User: A glutamate flanked by histidines, in the HExxH motif typical of zinc peptidases, marks this site on a peptidase MA-like domain-containing protein from Lentzea.

The target is: MDVVIPASDAELVSLVGPAFKDMAGIAIRDGAAQRVVLNRVRAAPLSDLELGVLLRHEITHVATRDQTSDSAPLWLVEGFADWVAFRGTGLGLREAAPLLTAEVSGLPTDFSGPGRDLAYQQAYSIMVFLQSRLGERGVVEFFLKNASRSGVDAGAVDVAGWREFLRTAIG

The starting minibinder is: QVDEAYGSPGWFSKRSKKAADLPDADPRRTVTIDKPGSNALAEAGPDEIIRFFRGLEPTPDERRRIREAARAR

Folding the sequences together gives this model.
Amino acid sequence: MDVVIPASDAELVSLVGPAFKDMAGIAIRDGAAQRVVLNRVRAAPLSDLELGVLLRHEITHVATRDQTSDSAPLWLVEGFADWVAFRGTGLGLREAAPLLTAEVSGLPTDFSGPGRDLAYQQAYSIMVFLQSRLGERGVVEFFLKNASRSGVDAGAVDVAGWREFLRTAIG
Amino acid sequence: QVDEAYGSPGWFSKRSKKAADLPDADPRRTVTIDKPGSNALAEAGPDEIIRFFRGLEPTPDERRRIREAARAR
């Protein structure tokens, strides 16, 4: 698999488009070929640990692409990729999700706007919550079941239980 | 071909979907890593997927080459 690191913003924009030039990494599929594109400005200051998390996140997208429906909710797809990416790092939830609070009212939906960093951290914490109830195998089974479907059932995640989990884990 | 793009947060990324014809990559800015570039998990069960994810760690040499390419001018 190729990891491409464009030398300039112009080259990055030519590969991924202007809307994504501020992403640290992007998994792109072109037919049978998949590549990871890194924003060198965002990737260069990362510690070895942080770079490992970034790369594992993108490789997870590459590895699960054919099991992920185009209509799969972003909290599931991005949350699962982070759940895989943070495995084995030794980071607690507060360290991996420093913006996170227990003040959650629903599943995150905006992964491209000003609140996107919080949305990603919330999505990750949903997967950690699911692990606390289902175990590691159960999280993978949950992902396979719900990422391959058109739409996720409204009750698929116990939001009140997730909120209570956060109060305990962050509190 | 229609392609999708998935972004990495790290702590910083975003996701998108779009079709793209990518230009040929500059070999000086491309690092080949020993990881599947295709859907190796299409028929895998949960235990196989968990074992696969435990093997996702890029080698220290792969990470070093990526970091050097990211920091080069």
């Amino acid at each position: 698999m190729d990891v491409v690191i464009p030398a300039s913003d112009a080259e990055l924009v030519s590969l991924v488009g202007p809307a994504f030039k501020d992403m640290a990494g992007i998994a792109i599929r072109d037919g049978a070929a998949q590549r990871v594109v890194l924003n060198r400005v965002r990737a260069a200051p990362l510690s070895d640990l942080e770079l490992g998390v970034l790369l594992r996140h993108e490789i997870t997208h590459v590895a699960t692409r054919d099991q992920t429906s185009d209509s799969a909710p972003l909290w599931l797809v991005e949350g699962f990729a982070d759940w895989v990416a943070f495995r084995g790092t030794g980071l607690g939830l507060r360290e991996a999700a420093p913006l996170l609070t227990a003040e959650v009212s629903g599943l995150p939906t905006d992964f491209s706007g000003p609140g996107r960093d919080l949305a990603y951290q919330q999505a990750y914490s949903i997967m950690v919550f699911l692990q606390s109830r289902l175990g590691e195998r159960g999280v993978v089974e949950f992902f396979l079941k719900n990422a391959s479907r058109s739409g996720v059932d409204a009750g698929a995640v116990d939001v009140a239980g997730w909120r209570e989990f956060l109060r305990t884990a962050i509190g | 071909q229609v392609d999708e793009a998935y972004g990495s947060p790290g702590w910083f990324s975003k996701r998108s979907k779009k079709a793209a014809d990518l230009p040929d990559a500059d070999p000086r800015r491309t690092v080949t890593i020993d990881k599947p570039g295709s859907n190796a998990l299409a028929e895998a069960g949960p235990d196989e997927i968990i074992r696969f994810f435990r093997g996702l760690e890029p080698t220290p040499d792969e990470r070093r080459r990526i970091r050097e390419a990211a920091r080069a001018r």

How do they fit together?

Reply: One binder strand runs past that glutamate, target E58, and pairs with the target strand spanning G25 to R29. Another pairs with the target's N-terminal strand, and two helices cover largely hydrophobic patches. All structures and outcomes are computed rather than measured, with binding changes reflecting how a structure prediction model rates each mutant's interface.

User: What does L41R+E57W do to the binder?

Reply: Binder L41 touches target A63, and E57 forms a salt bridge with target R56. The predicted loss is large. The mutant has no reliable pose, though removing both a hydrophobic contact and a charge pair is a plausible cause.

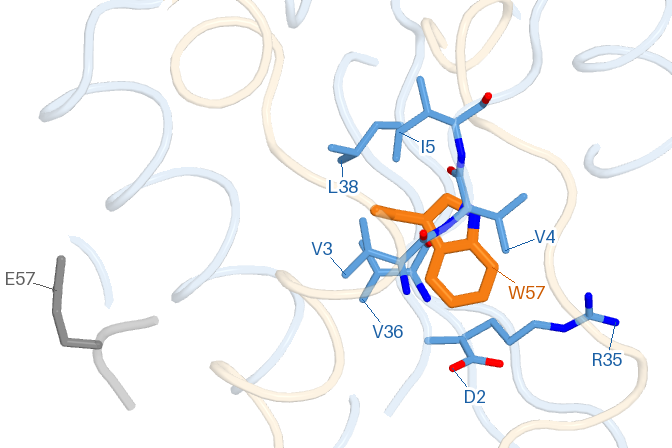
E57W is overlaid on the earlier pose near target D2, V3 and V4, with the old side chain gray, the new one orange and target residues blue. The close-ups each come from a single predicted structure, whose polar contacts are dashed; the discussion ignores those that don't recur across predictions.

User: And L56I?

Reply: Binder L56 rests against target I59. Predicted affinity increases greatly, making this the running best. The isoleucine reaches target R56, I59 and T60, while binder F52 and P58 also gain contact with I59. Branching nearer the backbone probably fits this helix face better.

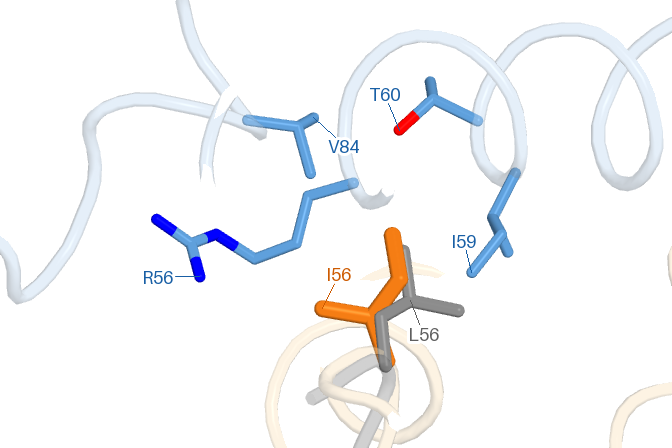
L56I is shown with target R56, I59, T60 and V84.

User: With I56 in place, what about S8F+R15K?

Reply: Binder S8 pairs with the backbone of target A24 and G25 and touches H57, while binder R15 has no steady partner. Predicted affinity is essentially unchanged, so neither is kept. F8 preserves the pairing and adds target L54, suggesting that the backbone matters more here than the side chain.

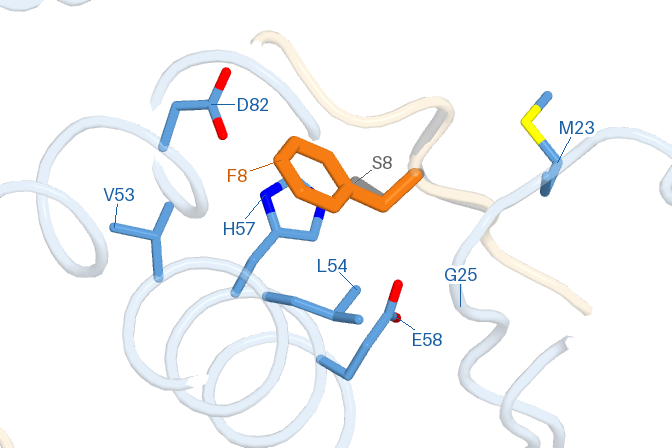
S8F is shown with target G25, L54, H57 and E58.

User: How does N39L+F53A fare?

Reply: Binder N39 grazes target D66, and F53 sits among target F80, W83, V84 and V140. A large predicted loss follows. L39 finds target A63, but A53 retains only V84. Emptying that hydrophobic pocket is the likely cost, although the substitutions are not separated.

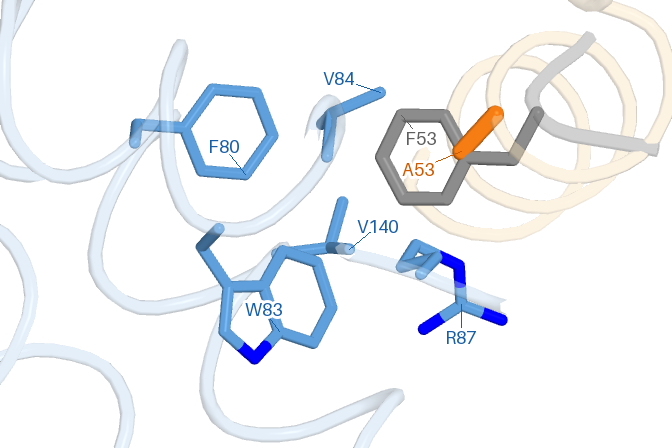
F53A is shown with target F80, W83, V84 and V140.

User: What about F52Y+R71N?

Reply: Binder F52 lies against target I59 and A63, and R71 skims target R40. Predicted affinity decreases sharply, and the mutant cannot be placed with confidence. A tyrosine hydroxyl may be costly on that nonpolar surface, but R71N could also contribute.

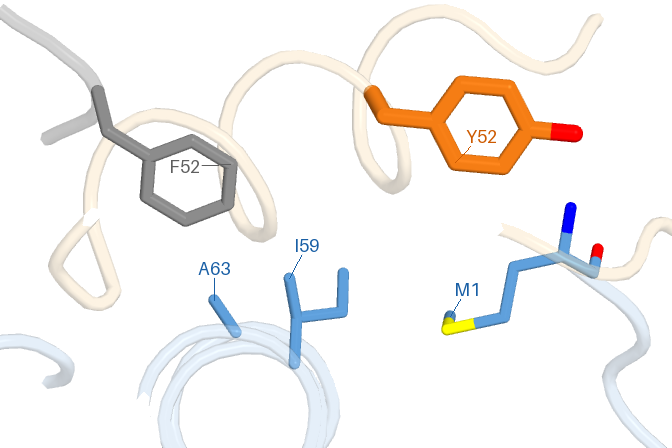
F52Y is overlaid on the earlier pose beside target M1, I59 and A63.

User: And F12W+P46N?

Reply: Binder F12 contacts target E50, and P46 meets target R137, E141 and L144. This pair brings a large predicted loss. The binder shifts: W12 touches target E50, V53 and L54, while N46 leaves the proline's patch. Losing a compact, rigid residue at the helix start may unseat that helix, though the bulkier tryptophan could share the blame.

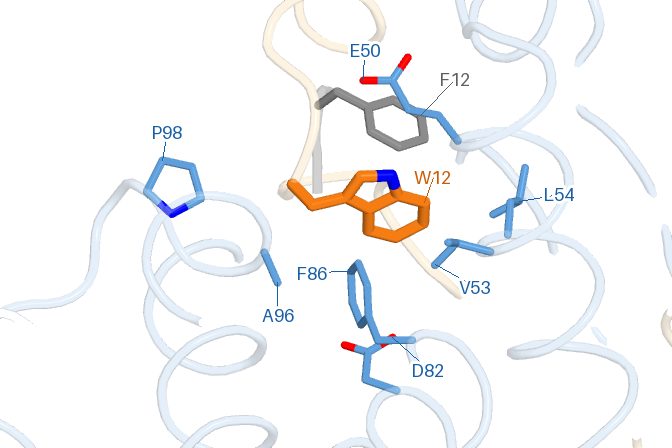
F12W is shown with target E50, V53, L54 and F86.

User: What happens with F12L+E43K?

Reply: Binder F12 again starts against target E50, and E43 only brushes target Q67. Predicted affinity decreases steeply. No dependable pose emerges, so the contacts cannot say whether the lost ring or the reversed charge is responsible.

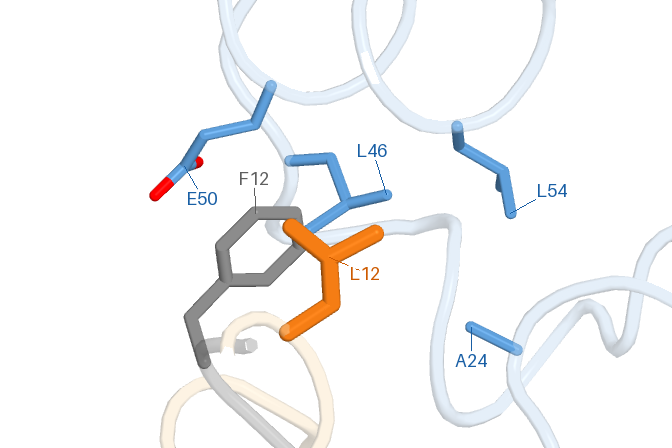
F12L is shown with target A24, L46, E50 and L54.

User: How about E4Y+R28Y?

Reply: Binder E4 forms salt bridges with target R29 and R65, and binder R28 touches target V4 and E11. The result is a predicted loss. Y4 keeps its backbone pairing and hydrogen-bonds to target Q34, while Y28 meets target V4 and P6. The new contacts probably fail to repay the loss of an acid between two arginines.

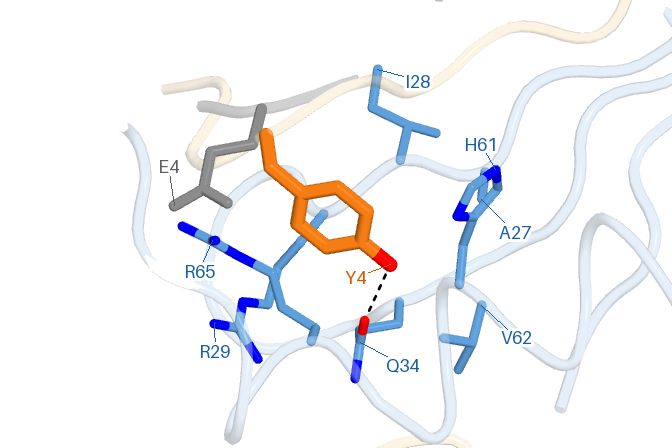
E4Y is shown with target I28, R29, Q34 and R65.

User: And L22S+R29K?

Reply: Binder L22 leans on target R40 and V41, and binder R29 pairs with the backbone of target I5. Predicted affinity decreases. K29 keeps that pairing, but S22 has no steady contact, and binder P23 and A25 let go of target R40. The smaller, polar serine may loosen this loop.

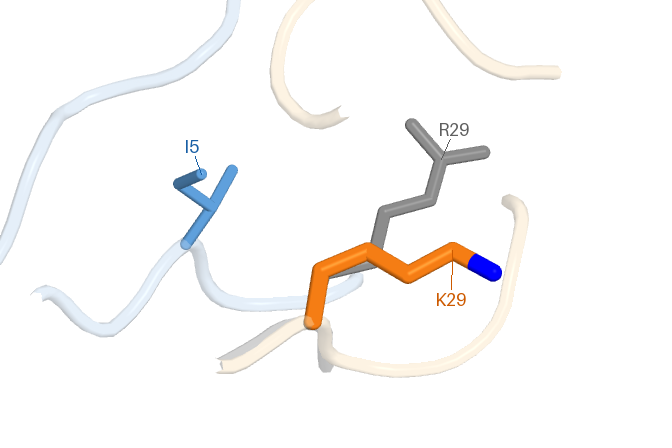
Binder R29K is shown with target I5.

User: What does A5G+A42F do?

Reply: Binder A5 touches target F20, and the backbone of A42 hydrogen-bonds to target Q67. There is a predicted loss. F42 reaches target W83, R87 and V140, but the pose shifts and binder D3 loses its bonds to target R29 and G31. Glycine may weaken the strand, or the new ring may displace the binder.

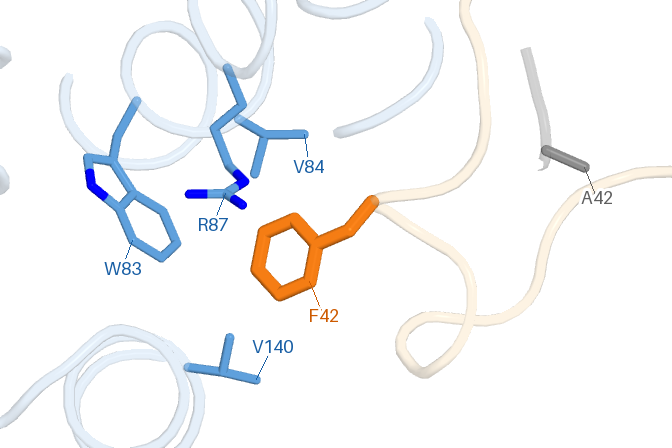
A42F is shown near target W83, R87 and V140, with the old binder overlaid on the new pose.

User: And E4D+I56V?

Reply: Binder E4 bridges target R29 and R65, while I56 contacts target R56, I59 and T60. Shortening both decreases predicted affinity. D4 retains both salt bridges, whereas V56 no longer reaches T60. That points tentatively to the missing carbon at binder position 56.

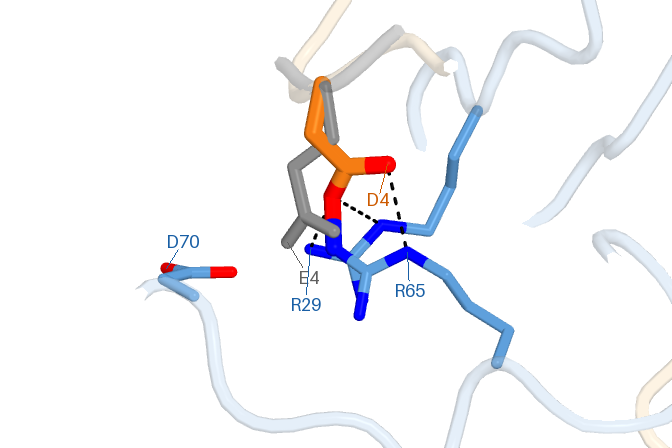
E4D is shown with target R29, R65 and D70.

User: What about W11S+A70L?

Reply: Binder W11 lies among target E50, V53, F86, L91 and A96, and A70 touches target A44. The pair gives a predicted gain and joins L56I in the running best. L70 fills a hydrophobic patch of target I5, L38, A43, A44 and L51. The pose shifts, S11 makes only glancing contacts, and binder D3 loses its strand pairing. The leucine's fit plausibly outweighs those losses, but neither substitution is tested alone.

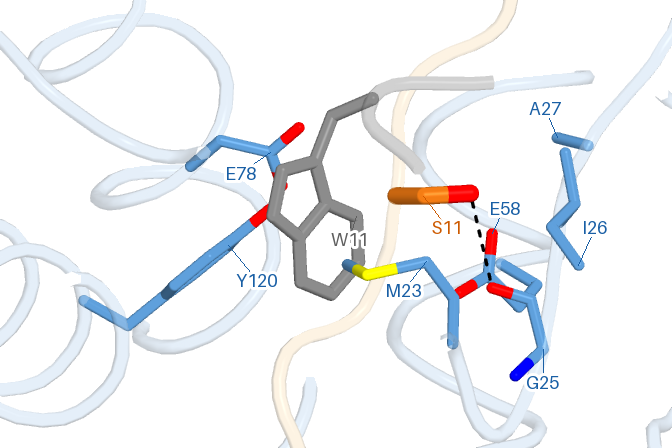
W11S is shown near target E58, E78 and Y120, with the old binder overlaid on the new pose.

User: From there, how does F12L+K14H fare?

Reply: Binder F12 now just skirts target F20 and I26, and K14 lightly meets the region from target R65 to D70. Predicted affinity holds about level, and the running best stays. L12 touches target L74, and H14 has no steady partner. F12L may be tolerated here because the ring has little to hold in this pose.

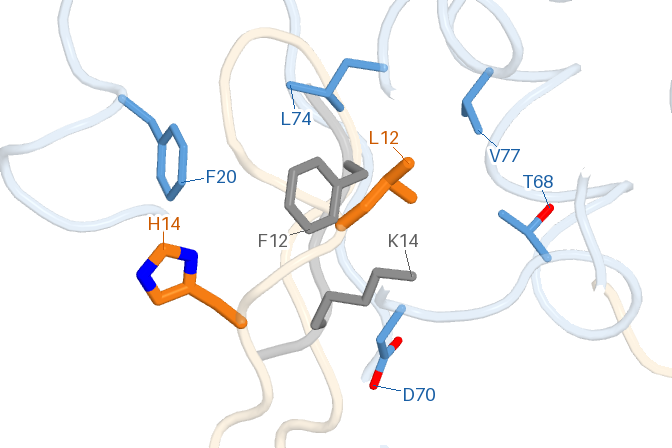
F12L+K14H is shown near target F20, D70 and L74, with the old binder overlaid on the new pose.

User: And V2P+E57D?

Reply: Binder V2 has no lasting target contact, and E57 forms a salt bridge with target R56. Predicted affinity increases, so both carry forward. D57 keeps the bridge, P2 remains free, and binder R63 gains target L51. These contacts do not clearly explain the gain.

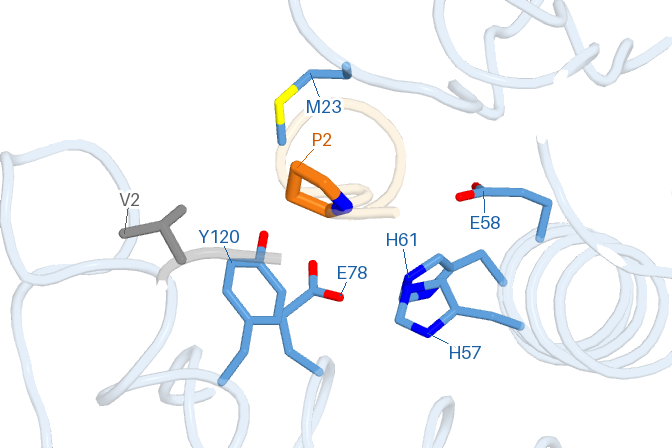
V2P is shown with target H57, E58 and H61, with the old binder overlaid on the new pose.

User: What does G10L+N39E do?

Reply: Binder G10 has no steady partner, and the backbone of N39 hydrogen-bonds to target D66. A predicted gain makes this the running best. L10 settles against target L46, E50, V53 and L54, while E39 only grazes D66. The pose shifts, restoring binder D3's pairing with target R29 and bringing P2 against target V16 and I28. The leucine may anchor the loop, though its effect is not isolated.

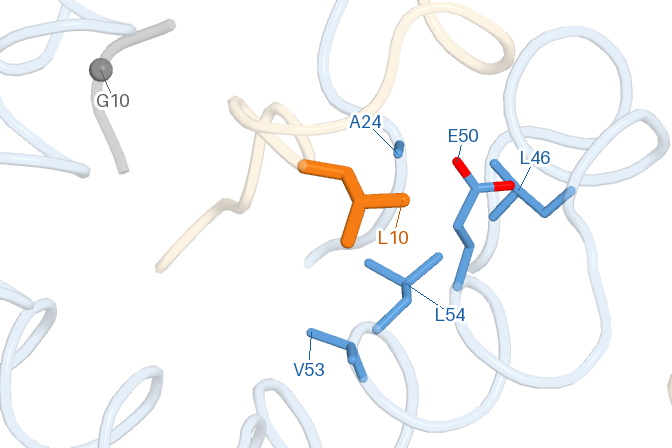
G10L is shown near target L46, E50, V53 and L54, with the old binder overlaid on the new pose.

User: How about S11R?

Reply: Binder S11 now touches target D117 and Q121, with a backbone hydrogen bond to the latter. Predicted affinity decreases. The binder moves, R11 merely brushes target A27 and Y120, and those regained P2 and D3 contacts disappear. Arginine is probably too long for the serine's niche, despite the nearby acid.

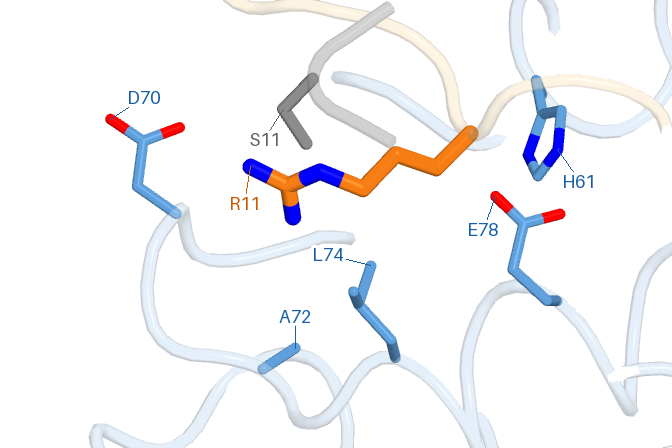
S11R is shown near target H61, D70, L74 and E78, with the old binder overlaid on the new pose.

User: And Y6S+S16W?

Reply: Binder Y6 pairs with the backbone of target A27 and nestles among H61, R65, L74 and V77. Binder S16 has faint contacts with target A24, R42 and L46. The mutant shows a predicted loss. In a shifted pose, W16 finds target I28, but S6 has no steady contact. Removing the ring likely frees the strand, although W16 may also draw the loop elsewhere.

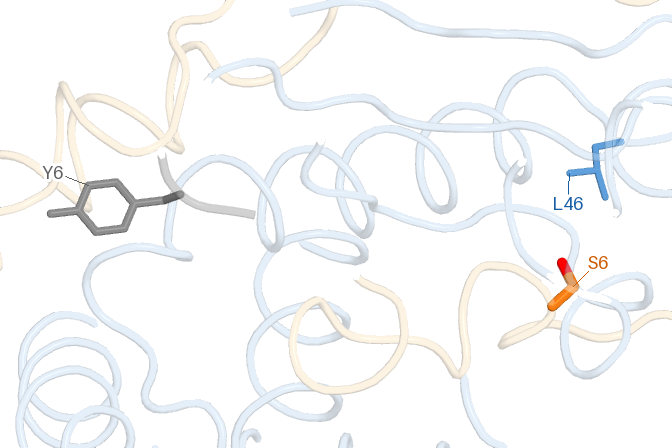
Y6S is shown with target L46, with the old binder overlaid on the new pose.

User: Which design comes out best overall?

Reply: It carries V2P+G10L+W11S+N39E+L56I+E57D+A70L, with a large predicted gain over the start and a confidently modelled interface.

Its sequence is: QPDEAYGSPLSFSKRSKKAADLPDADPRRTVTIDKPGSEALAEAGPDEIIRFFRGIDPTPDERRRIREALRAR

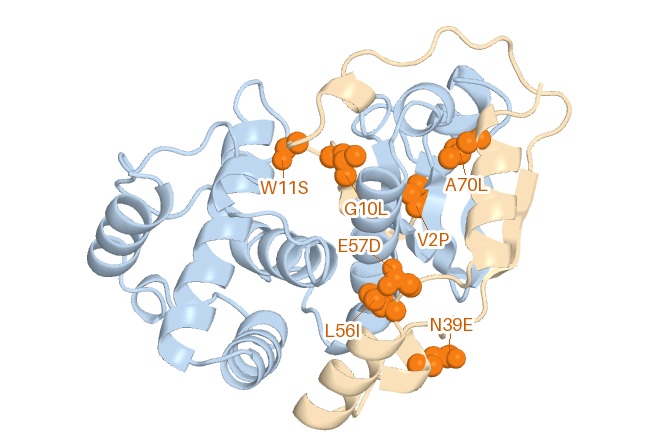
The whole final complex is shown with the target pale blue, the binder pale orange and side chains that differ from the start as orange spheres.

User: What does this target want from a binder?

Reply: The predictions favor two backbone-paired strands, binder positions 3 to 8 and 29 to 33, supported by well-fitted hydrophobic side chains. The clearest preference is isoleucine at binder position 56, against target R56 and I59, the only gain traced to a single substitution.

Paired substitutions suggest the rest. They favor leucine at binder position 70 for the patch around target I5 and L51, and at position 10 for target L46, V53 and L54. They also favor keeping binder F53 in the pocket by target F80 and W83, F52 beside target I59, Y6 against target H61, and the nonpolar contacts of binder L22, L41 and P46. Acids suit binder position 4, between target R29 and R65, and position 57, beside target R56.

The predictions argue against shrinking those anchors, making them polar, removing those acids, or placing arginine at binder position 11. Extra bulk is no guarantee either, since several new aromatic rings add contacts in mutants with no predicted gain.